# Mutating an antibody Fv against an IS110-like transposase domain

The starting design is an antibody Fv bound in a model to a Bacteroidota protein containing an IS110-like transposase N-terminal domain. Structures and binding effects alike are computed, not measured.

Target, possibly one domain of the protein: MRTVSGLDVHKDSIFMCILDEQGKKREEKFGVTTREIKRLSSVMHTHYVREVCMESTGIYWIPIWRLLENDFALLLVNPQFLKQLPGRKSDVS

Starting heavy chain (HC) and light chain (LC): VH: EVKLQESGPSLVKPSQTLSLTCSVTGDSITDKRWSWIRQFPGNRLEYMGFVSRFGYTYYNPSLKSRISITRDTSKNQYYLDLNSVTTEDTAVYYCANASFEYWGQGTTVTVSS VL: DIELTQSPATLSVTPGNSVSISCRASQSFSNEAQEGLIFWYQQKSHESPRLLIKYLSILESGIPSRFSGSGSGTDFTLSINSVETEDLAVYFCQQQVQPLRTFGGGTKLEIK

Backbone model:
Amino acid sequence: MRTVSGLDVHKDSIFMCILDEQGKKREEKFGVTTREIKRLSSVMHTHYVREVCMESTGIYWIPIWRLLENDFALLLVNPQFLKQLPGRKSDVS
Amino acid sequence: EVKLQESGPSLVKPSQTLSLTCSVTGDSITDKRWSWIRQFPGNRLEYMGFVSRFGYTYYNPSLKSRISITRDTSKNQYYLDLNSVTTEDTAVYYCANASFEYWGQGTTVTVSS
Amino acid sequence: DIELTQSPATLSVTPGNSVSISCRASQSFSNEAQEGLIFWYQQKSHESPRLLIKYLSILESGIPSRFSGSGSGTDFTLSINSVETEDLAVYFCQQQVQPLRTFGGGTKLEIK
Repeated sequence: MRTVSGLDVHKDSIFMCILDEQGKKREEKFGVTTREIKRLSSVMHTHYVREVCMESTGIYWIPIWRLLENDFALLLVNPQFLKQLPGRKSDVS
Repeated sequence: EVKLQESGPSLVKPSQTLSLTCSVTGDSITDKRWSWIRQFPGNRLEYMGFVSRFGYTYYNPSLKSRISITRDTSKNQYYLDLNSVTTEDTAVYYCANASFEYWGQGTTVTVSS
Repeated sequence: DIELTQSPATLSVTPGNSVSISCRASQSFSNEAQEGLIFWYQQKSHESPRLLIKYLSILESGIPSRFSGSGSGTDFTLSINSVETEDLAVYFCQQQVQPLRTFGGGTKLEIK
């Protein structure tokens, strides 16, 4: 019953990957405006995500973290952790 | 101004369930995450868990088999139930918001036979 | 679990002098983003904790500028410049890198 999401946060975009318990993936790119972060949250909620791993360098993650921390159990990870999640391929080529 | 207020019994017998209420004023509980924290004699703070904006819960793994956090949005309240208590559960119990900017005053619960 | 070890357990200071309180994490935070999830709280006798420093170094609204936070890796510091008698309290660090929030054991600041 555990679906997890990984977020790769960049200056102007967020790359989302949802991995369900059967190993099926859903990937989608979001903008970084408040409207887009709320849409990201809605998509993850609709797919029964409760735990979110977030990857970022620098400070781009803080506004996104502040909006999502009310919605999900957030873990801030180093970049290599997301590459090691089951069924996840390497970063965008 | 957001205010949180804990309420519930101050004395609970071992093996019983500890039930506490956090009443929130000045904000809607449906828009935010809400947490429970406890402080043992000797000052140690332990994060117990939260209920999210969507109603999901996260629990400290050390408590996972005994803890339940719920809410009633019509009363703007959220709750802590801790089952099968022992004297080691004696603590001051706090409710707090997601960012820990607002804490309740705390309620002392003693577990004693 | 990420354990936080604070030192010293008790610190005694004359008003007007400066102090530093150490918080050491059991695991090294591997990047600047993770280091930004260190928070500090003040707790006066018979009161609930009060947020002082958020996101490593940002003062919470209403907190005097004599308080500051810094650190990296495993080592984080709360500094109080020109301590005042009202600063008598226990101070706690906290990490929010993982959903399981953990707190340091506390440092009691006493005023001479």

Numbering runs sequentially along each chain rather than by an antibody scheme. Residues without HC or LC belong to the target.

The heavy chain sits at a helix end and the adjoining loop. HC R33 hydrogen-bonds to the backbones of E69 and F72, HC R53 forms a salt bridge with D71, and HC F54 and HC Y56 lie against H45 and F72. The light chain covers helical W61, W65 and R66 and the strand carrying L75 and L76. Each variant is built on, and compared with, the best design so far, called the incumbent.

## HC F54→Y / LC A33→V

HC F54→Y / LC A33→V: a worse binder by prediction. In CDR-H2, HC Y54 keeps the phenylalanine's contacts with H45, D71 and F72 and adds a hydrogen bond to S41. In CDR-L1, LC V33 meets W61 and L76 as alanine does. These contacts do not explain the decline, and the starting design stays.

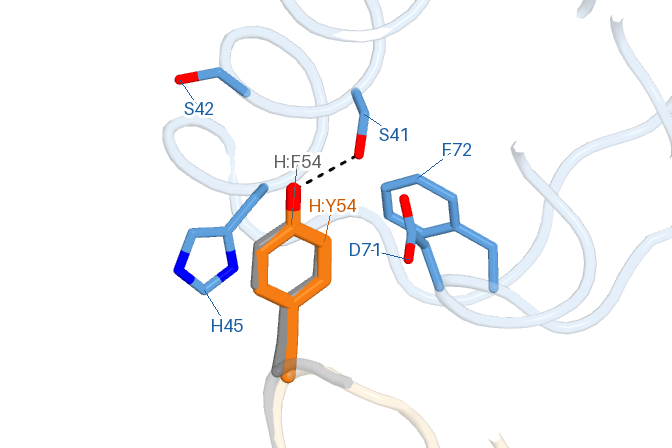
HC F54→Y near S41, H45, D71 and F72, with the old side chain gray, the new one orange and target residues blue. In every panel, a dashed line is a polar contact in that particular model; only those that persist from model to model count as bonds in the text.

## HC R33→Y / HC Y56→T

HC R33→Y / HC Y56→T within the binding region is predicted to strongly disfavor binding. The variant cannot be placed reliably and is dropped. Tyrosine probably cannot reproduce the bonds from HC R33 in CDR-H1 to the E69 and F72 backbones. Threonine also removes the HC Y56 ring from H45, R50 and F72, so either mutation could be responsible.

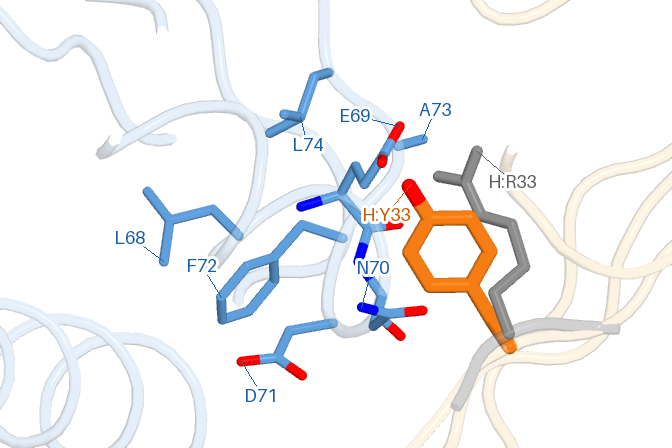
HC R33→Y laid onto the earlier design's pose, near E69, N70 and F72.

## HC K32→R / LC N31→S

Consider HC K32→R / LC N31→S. Relative to the incumbent, predicted affinity is essentially unchanged. HC K32 rests against N70, which the arginine only grazes, while HC R53 gains contact there. LC N31 skims S56 and V77 through P79, and serine has no lasting contact. Both side chains appear peripheral, and neither mutation is kept.

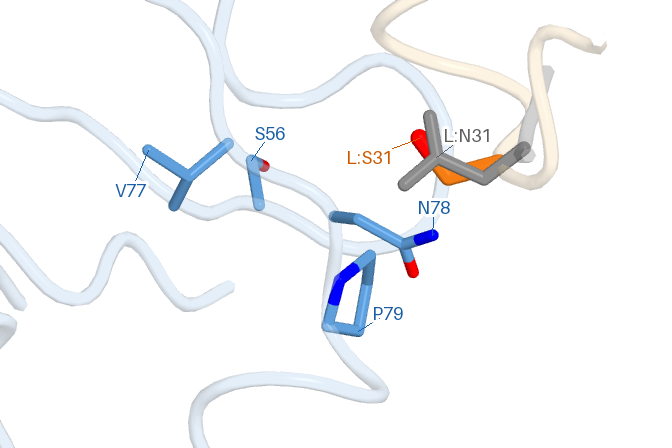
LC N31→S beside S56, V77, N78 and P79.

## HC Y56→E / LC L37→F

Engineered into the incumbent, HC Y56→E / LC L37→F greatly loosens predicted binding. No dependable pose emerges, and the pair is discarded. Glutamate might seem a partner for R50, but it gives up the ring and its hydrogen bond to H45. Phenylalanine may crowd the hydrophobic patch of W61, W65 and L76 that LC L37 occupies.

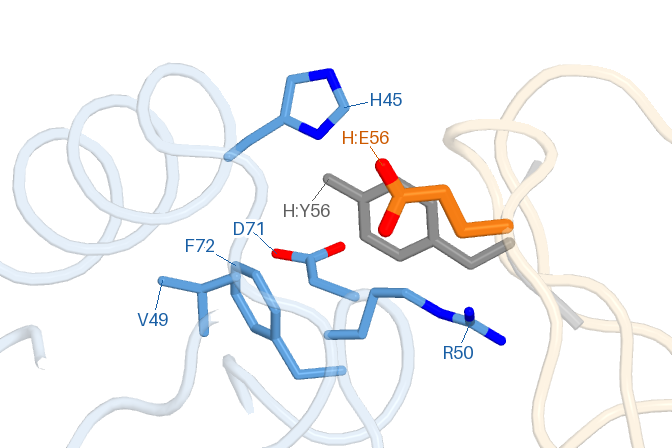
HC Y56→E near H45, R50 and F72.

## HC Y56→H / LC N31→T

HC Y56→H / LC N31→T: a better predicted binder. The smaller HC H56 ring stays against R50 while giving up H45 and F72. LC T31 settles onto the loop residue N78, and neighboring LC S30 gains a hydrogen bond to it. The gain may come from that firmer loop contact, though the mutations are not separated. Both enter the incumbent.

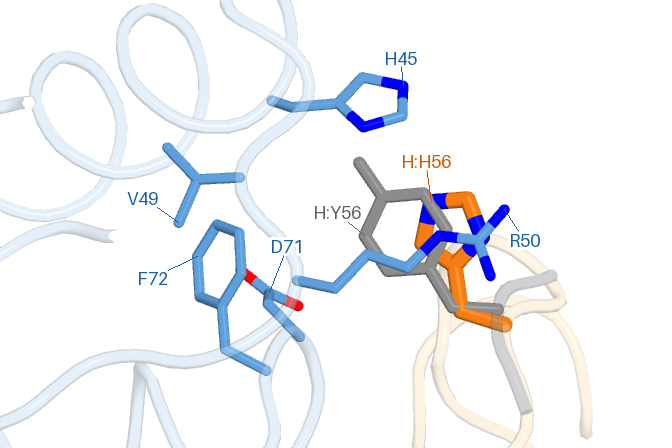
HC Y56→H near H45, R50 and F72.

## HC F54→T / LC A33→D

HC F54→T / LC A33→D is predicted to strongly disfavor binding, and leaves the pose uncertain. Threonine replaces the ring lying on H45, D71 and F72. Aspartate brings a charge to where LC A33 meets W61 and L76, plausibly shedding water without finding a partner. The incumbent stands.

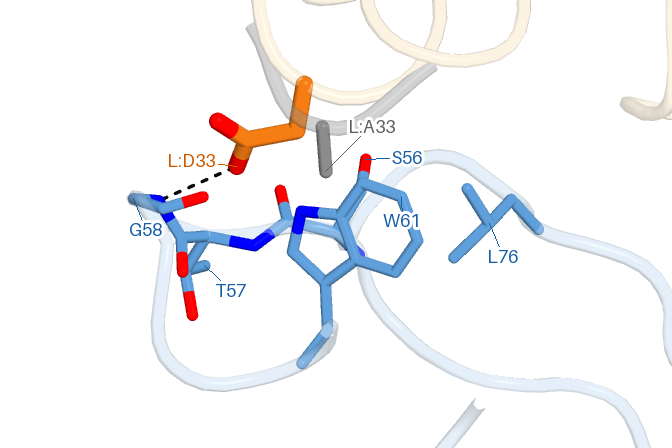
LC A33→D near G58, W61 and L76.

## HC F50→M / LC Y55→V

Consider HC F50→M / LC Y55→V. Predicted affinity falls far below the incumbent's, and the complex is too uncertain to read. HC F50 normally touches A73, while LC Y55 in CDR-L2 spreads across W61, I62 and R66. Valine is probably too short to span that helical face, though both rings go at once. Neither mutation is kept.

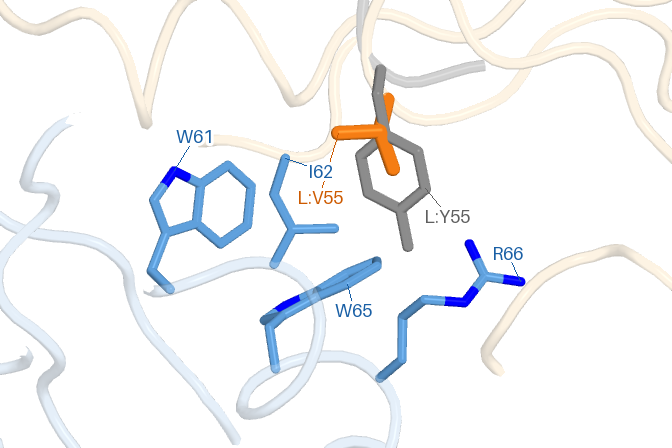
LC Y55→V facing W61, I62, W65 and R66.

## HC S52→T / LC Q34→R

Engineered into the incumbent, HC S52→T / LC Q34→R tightens predicted binding. With its extra methyl, HC T52 reaches F72 as well as D71. LC R34 keeps glutamine's contact and backbone hydrogen bond with L76 and extends to V77 and N78. These additions apparently outweigh the lost contacts of HC A98 with E69 and LC T31 with N78. Both mutations carry forward.

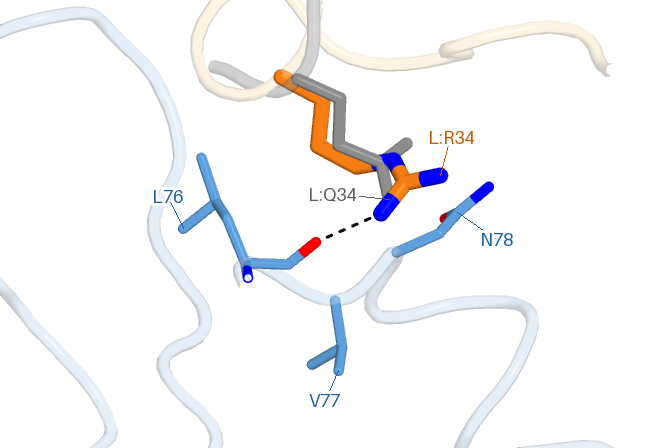
LC Q34→R along L76, V77 and N78.

## HC F54→G / LC R34→K

HC F54→G / LC R34→K: a much worse predicted binder, with no trustworthy pose. Glycine removes the side chain touching H45, D71 and F72 and may make CDR-H2 more flexible. Lysine preserves the charge of LC R34 but lacks its flat, hydrogen-bonding guanidinium group, so it may fit less well along L76 through N78. The pair is dropped.

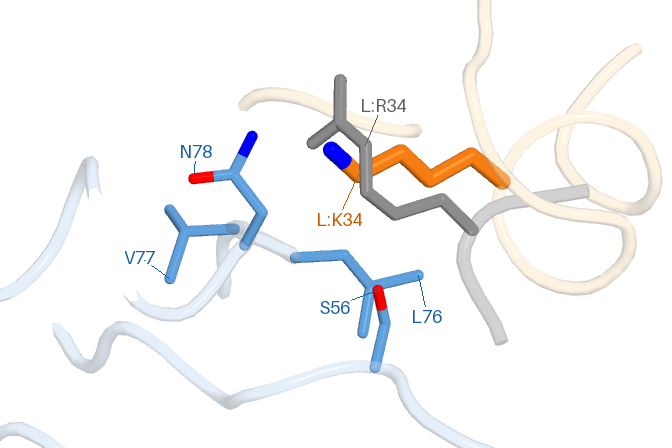
LC R34→K near L76, V77 and N78.

## HC T52→F / LC L37→W / LC P99→M

HC T52→F / LC L37→W / LC P99→M is predicted to strongly disfavor binding. The pose shifts. HC F52 adds N70 and A73 to its contacts, but LC W37 loses L76, and LC M99 in CDR-L3 loses L74 and L75, keeping only A73. The bond from LC S30 to N78 also goes, although LC Y55 gains one to R66. The bulkier residues seem to lever the light chain off the strand. The incumbent stays.

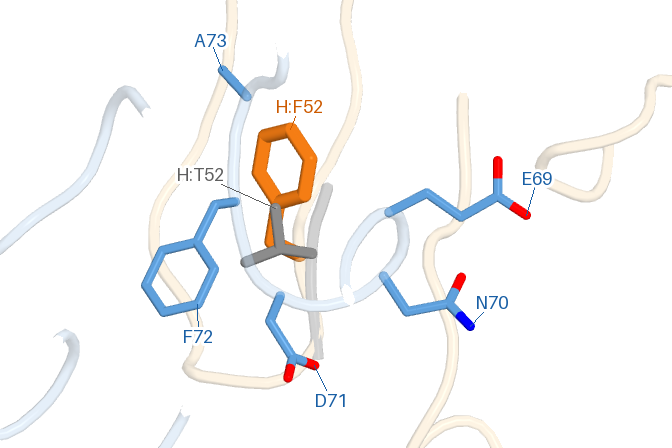
HC T52→F near N70, D71, F72 and A73.

## LC G36→K / LC L100→P

Consider LC G36→K / LC L100→P. Relative to the incumbent, predicted affinity is raised. LC G36 only brushes W61, whereas lysine lies against both I59 and W61, presumably using its hydrocarbon stem. Neither residue at LC 100 holds a target contact, though proline may reshape CDR-L3.

Elsewhere, HC Y58 gains contact with E51 and A73 and a hydrogen bond to the R50 backbone. LC V97 loses its backbone bond to L76, LC R34 leaves V77, and LC P99 leaves A73. The effect is therefore spread across the interface, and both mutations are kept.

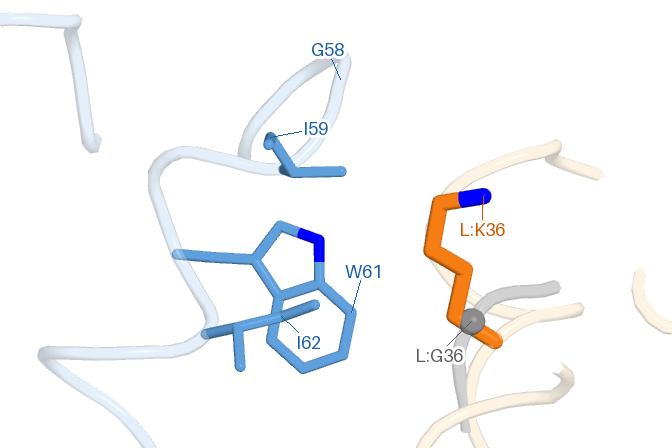
LC G36→K near I59, W61 and I62.

## HC W34→I / HC F54→P / LC I38→L

Engineered into the incumbent, HC W34→I / HC F54→P / LC I38→L tightens predicted binding. HC P54 touches only D71, giving up H45 and F72. HC R53 gains contact with D71 and HC H56 a hydrogen bond to R50, while HC Y58 loses its bond to R50 and HC R33 its close packing against E69.

HC 34 and LC 38 have no persistent target contact before or after. Proline may stiffen CDR-H2 favorably, or those two mutations may adjust loop support. All three carry forward, showing that HC 54 need not be aromatic in this setting.

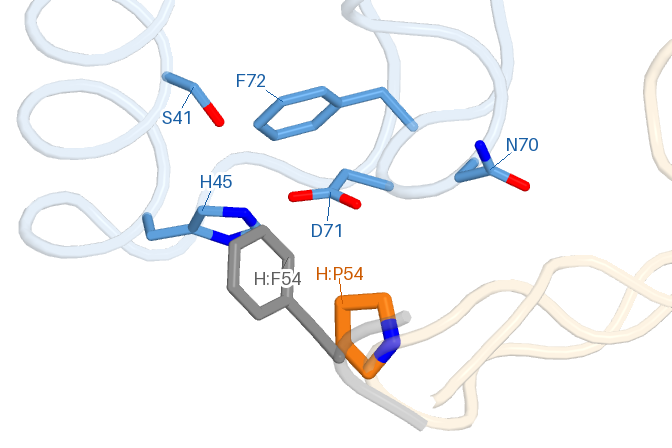
HC F54→P near H45, D71 and F72.

## LC A33→I / LC R34→Y

LC A33→I / LC R34→Y: a far worse binder by prediction, and one that cannot be positioned with confidence. Branched isoleucine may be too bulky where LC A33 meets W61. A rigid tyrosine may disturb the hydrogen bond from LC R34 to the L76 backbone. Both are discarded.

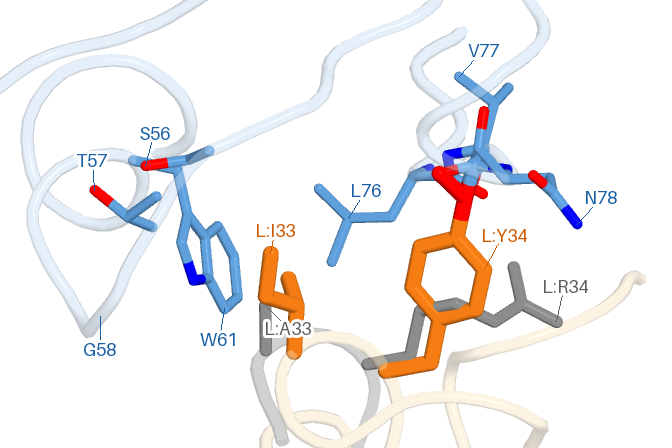
LC R34→Y / LC A33→I near W61, L76, V77 and N78.

## HC P54→E / HC S99→T / LC L37→I

HC P54→E / HC S99→T / LC L37→I is predicted to strongly disfavor binding, and the pose is unresolved. Glutamate removes proline's constraint and may be repelled by D71. Isoleucine branches closer to the backbone than leucine, possibly spoiling the fit to W61, W65 and L76. HC S99 in CDR-H3 makes only glancing contact with E69, so it offers little explanation. The incumbent is retained.

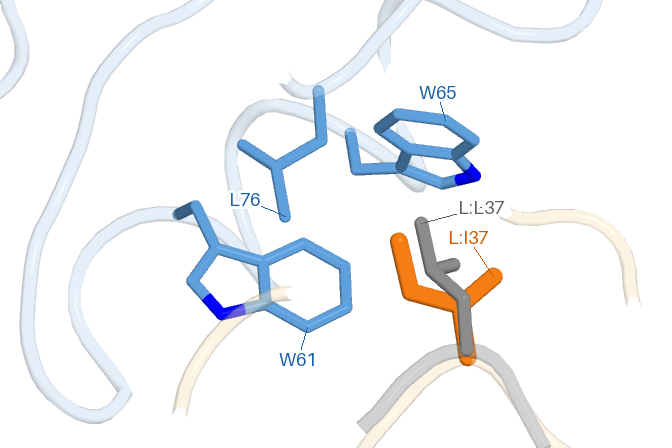
LC L37→I facing W61, W65 and L76.

## HC R33→Q / HC F50→W / HC P54→A

Consider HC R33→Q / HC F50→W / HC P54→A. Predicted affinity is sharply lowered. HC Q33 keeps its contact and main-chain bond with N70 but loses arginine's hydrogen bonds to the E69 and F72 backbones. HC W50 sits more firmly on A73, yet HC A54 leaves D71 and HC Y58 leaves E51. The missing arginine bonds are a likely contributor, and none of the mutations is kept.

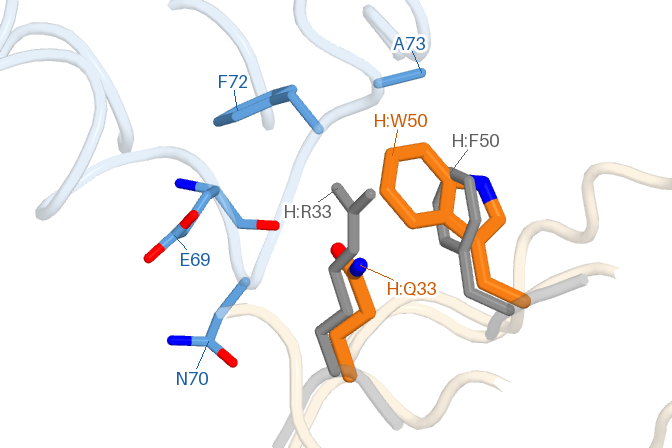
HC R33→Q / HC F50→W near E69, N70, F72 and A73.

## LC R34→Y / LC Y55→L

Engineered into the incumbent, LC R34→Y / LC Y55→L greatly loosens predicted binding. No reliable pose results, and the pair is dropped. Tyrosine again replaces the arginine bonded to the L76 backbone. Leucine offers less flat surface than LC Y55, which now spans W61, I62, W65 and R66. Both positions have featured in earlier declines, but always alongside another mutation.

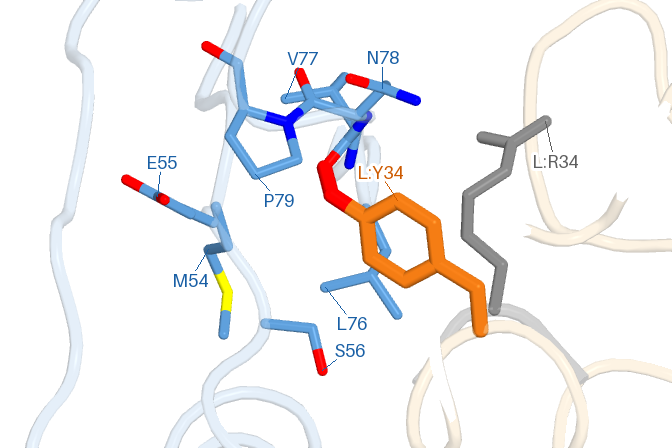
LC R34→Y near S56, L76, V77 and N78.

## HC T52→N / HC P54→Y / HC H56→T

HC T52→N / HC P54→Y / HC H56→T: a much worse predicted binder. HC N52 gains a hydrogen bond to the D71 backbone but leaves F72, and HC Y54 trades D71 for H45. HC T56 touches R50 without histidine's hydrogen bond. Although HC D31 now meets N70, the main-chain bonds from HC R33 and HC R53 to N70 both disappear, suggesting that the loops slip at the helix end. The incumbent stays.

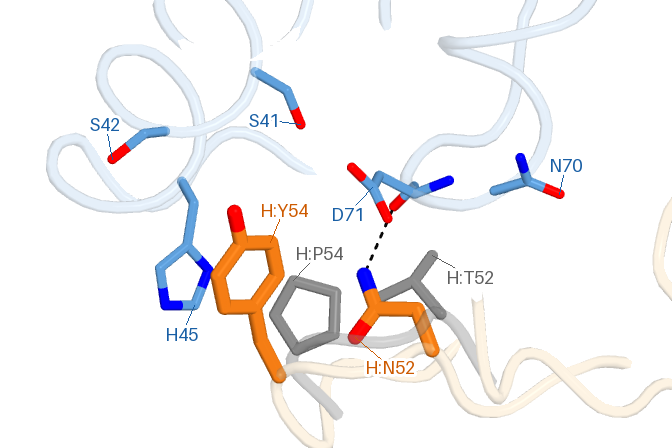
HC P54→Y / HC T52→N near H45, N70 and D71, with the old binder laid onto the new pose.

## The resulting design and what the target wants

The best design overall carries HC W34→I / S52→T / F54→P / Y56→H and LC N31→T / Q34→R / G36→K / I38→L / L100→P. It is predicted to bind far better than the start, with a confidently modelled interface.

Its sequences: VH: EVKLQESGPSLVKPSQTLSLTCSVTGDSITDKRISWIRQFPGNRLEYMGFVTRPGHTYYNPSLKSRISITRDTSKNQYYLDLNSVTTEDTAVYYCANASFEYWGQGTTVTVSS VL: DIELTQSPATLSVTPGNSVSISCRASQSFSTEAREKLLFWYQQKSHESPRLLIKYLSILESGIPSRFSGSGSGTDFTLSINSVETEDLAVYFCQQQVQPPRTFGGGTKLEIK

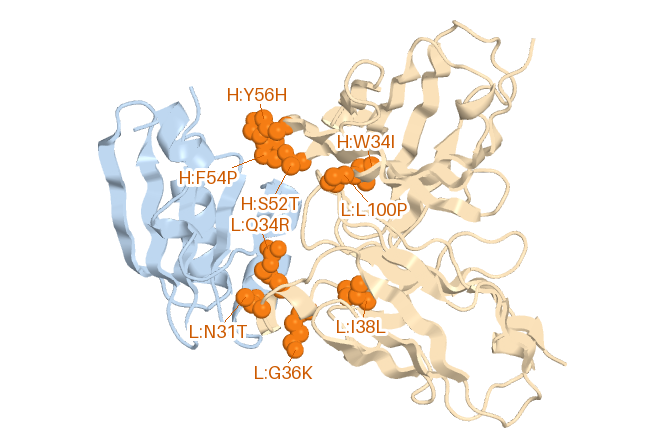
The whole final complex, with the target pale blue, the binder pale orange and side chains that differ from the start as orange spheres.

Because mutations come in groups, the preferences at single positions are inferences. At the helix end from E69 to F72, the predictions favor backbone hydrogen bonding: arginine at HC 33 reaches the E69 and F72 backbones, and HC R53 bonds to the N70 backbone while pairing with D71. Around these, they favor compact residues, with threonine at HC 52 and proline at HC 54. Histidine at HC 56 suits R50, and HC Y58 covers E51 and A73.

On the hydrophobic face of W61, I62, W65 and L76, they favor a small alanine at LC 33, lysine's long stem at LC 36, leucine at LC 37 and a broad tyrosine ring at LC 55. Arginine at LC 34 holds the L76 backbone. LC K54 remains near the like-charged R66, and no variant tests it.

The predictions argue against replacing HC R33 or LC Y55, adding bulk at LC 33 or LC 37, putting tyrosine at LC 34, and placing acids beside D71 or W61. An added hydrogen bond or a larger side chain is no guarantee of a gain: the favored designs keep the backbone bonds at the helix end and a close fit around W61 and L76.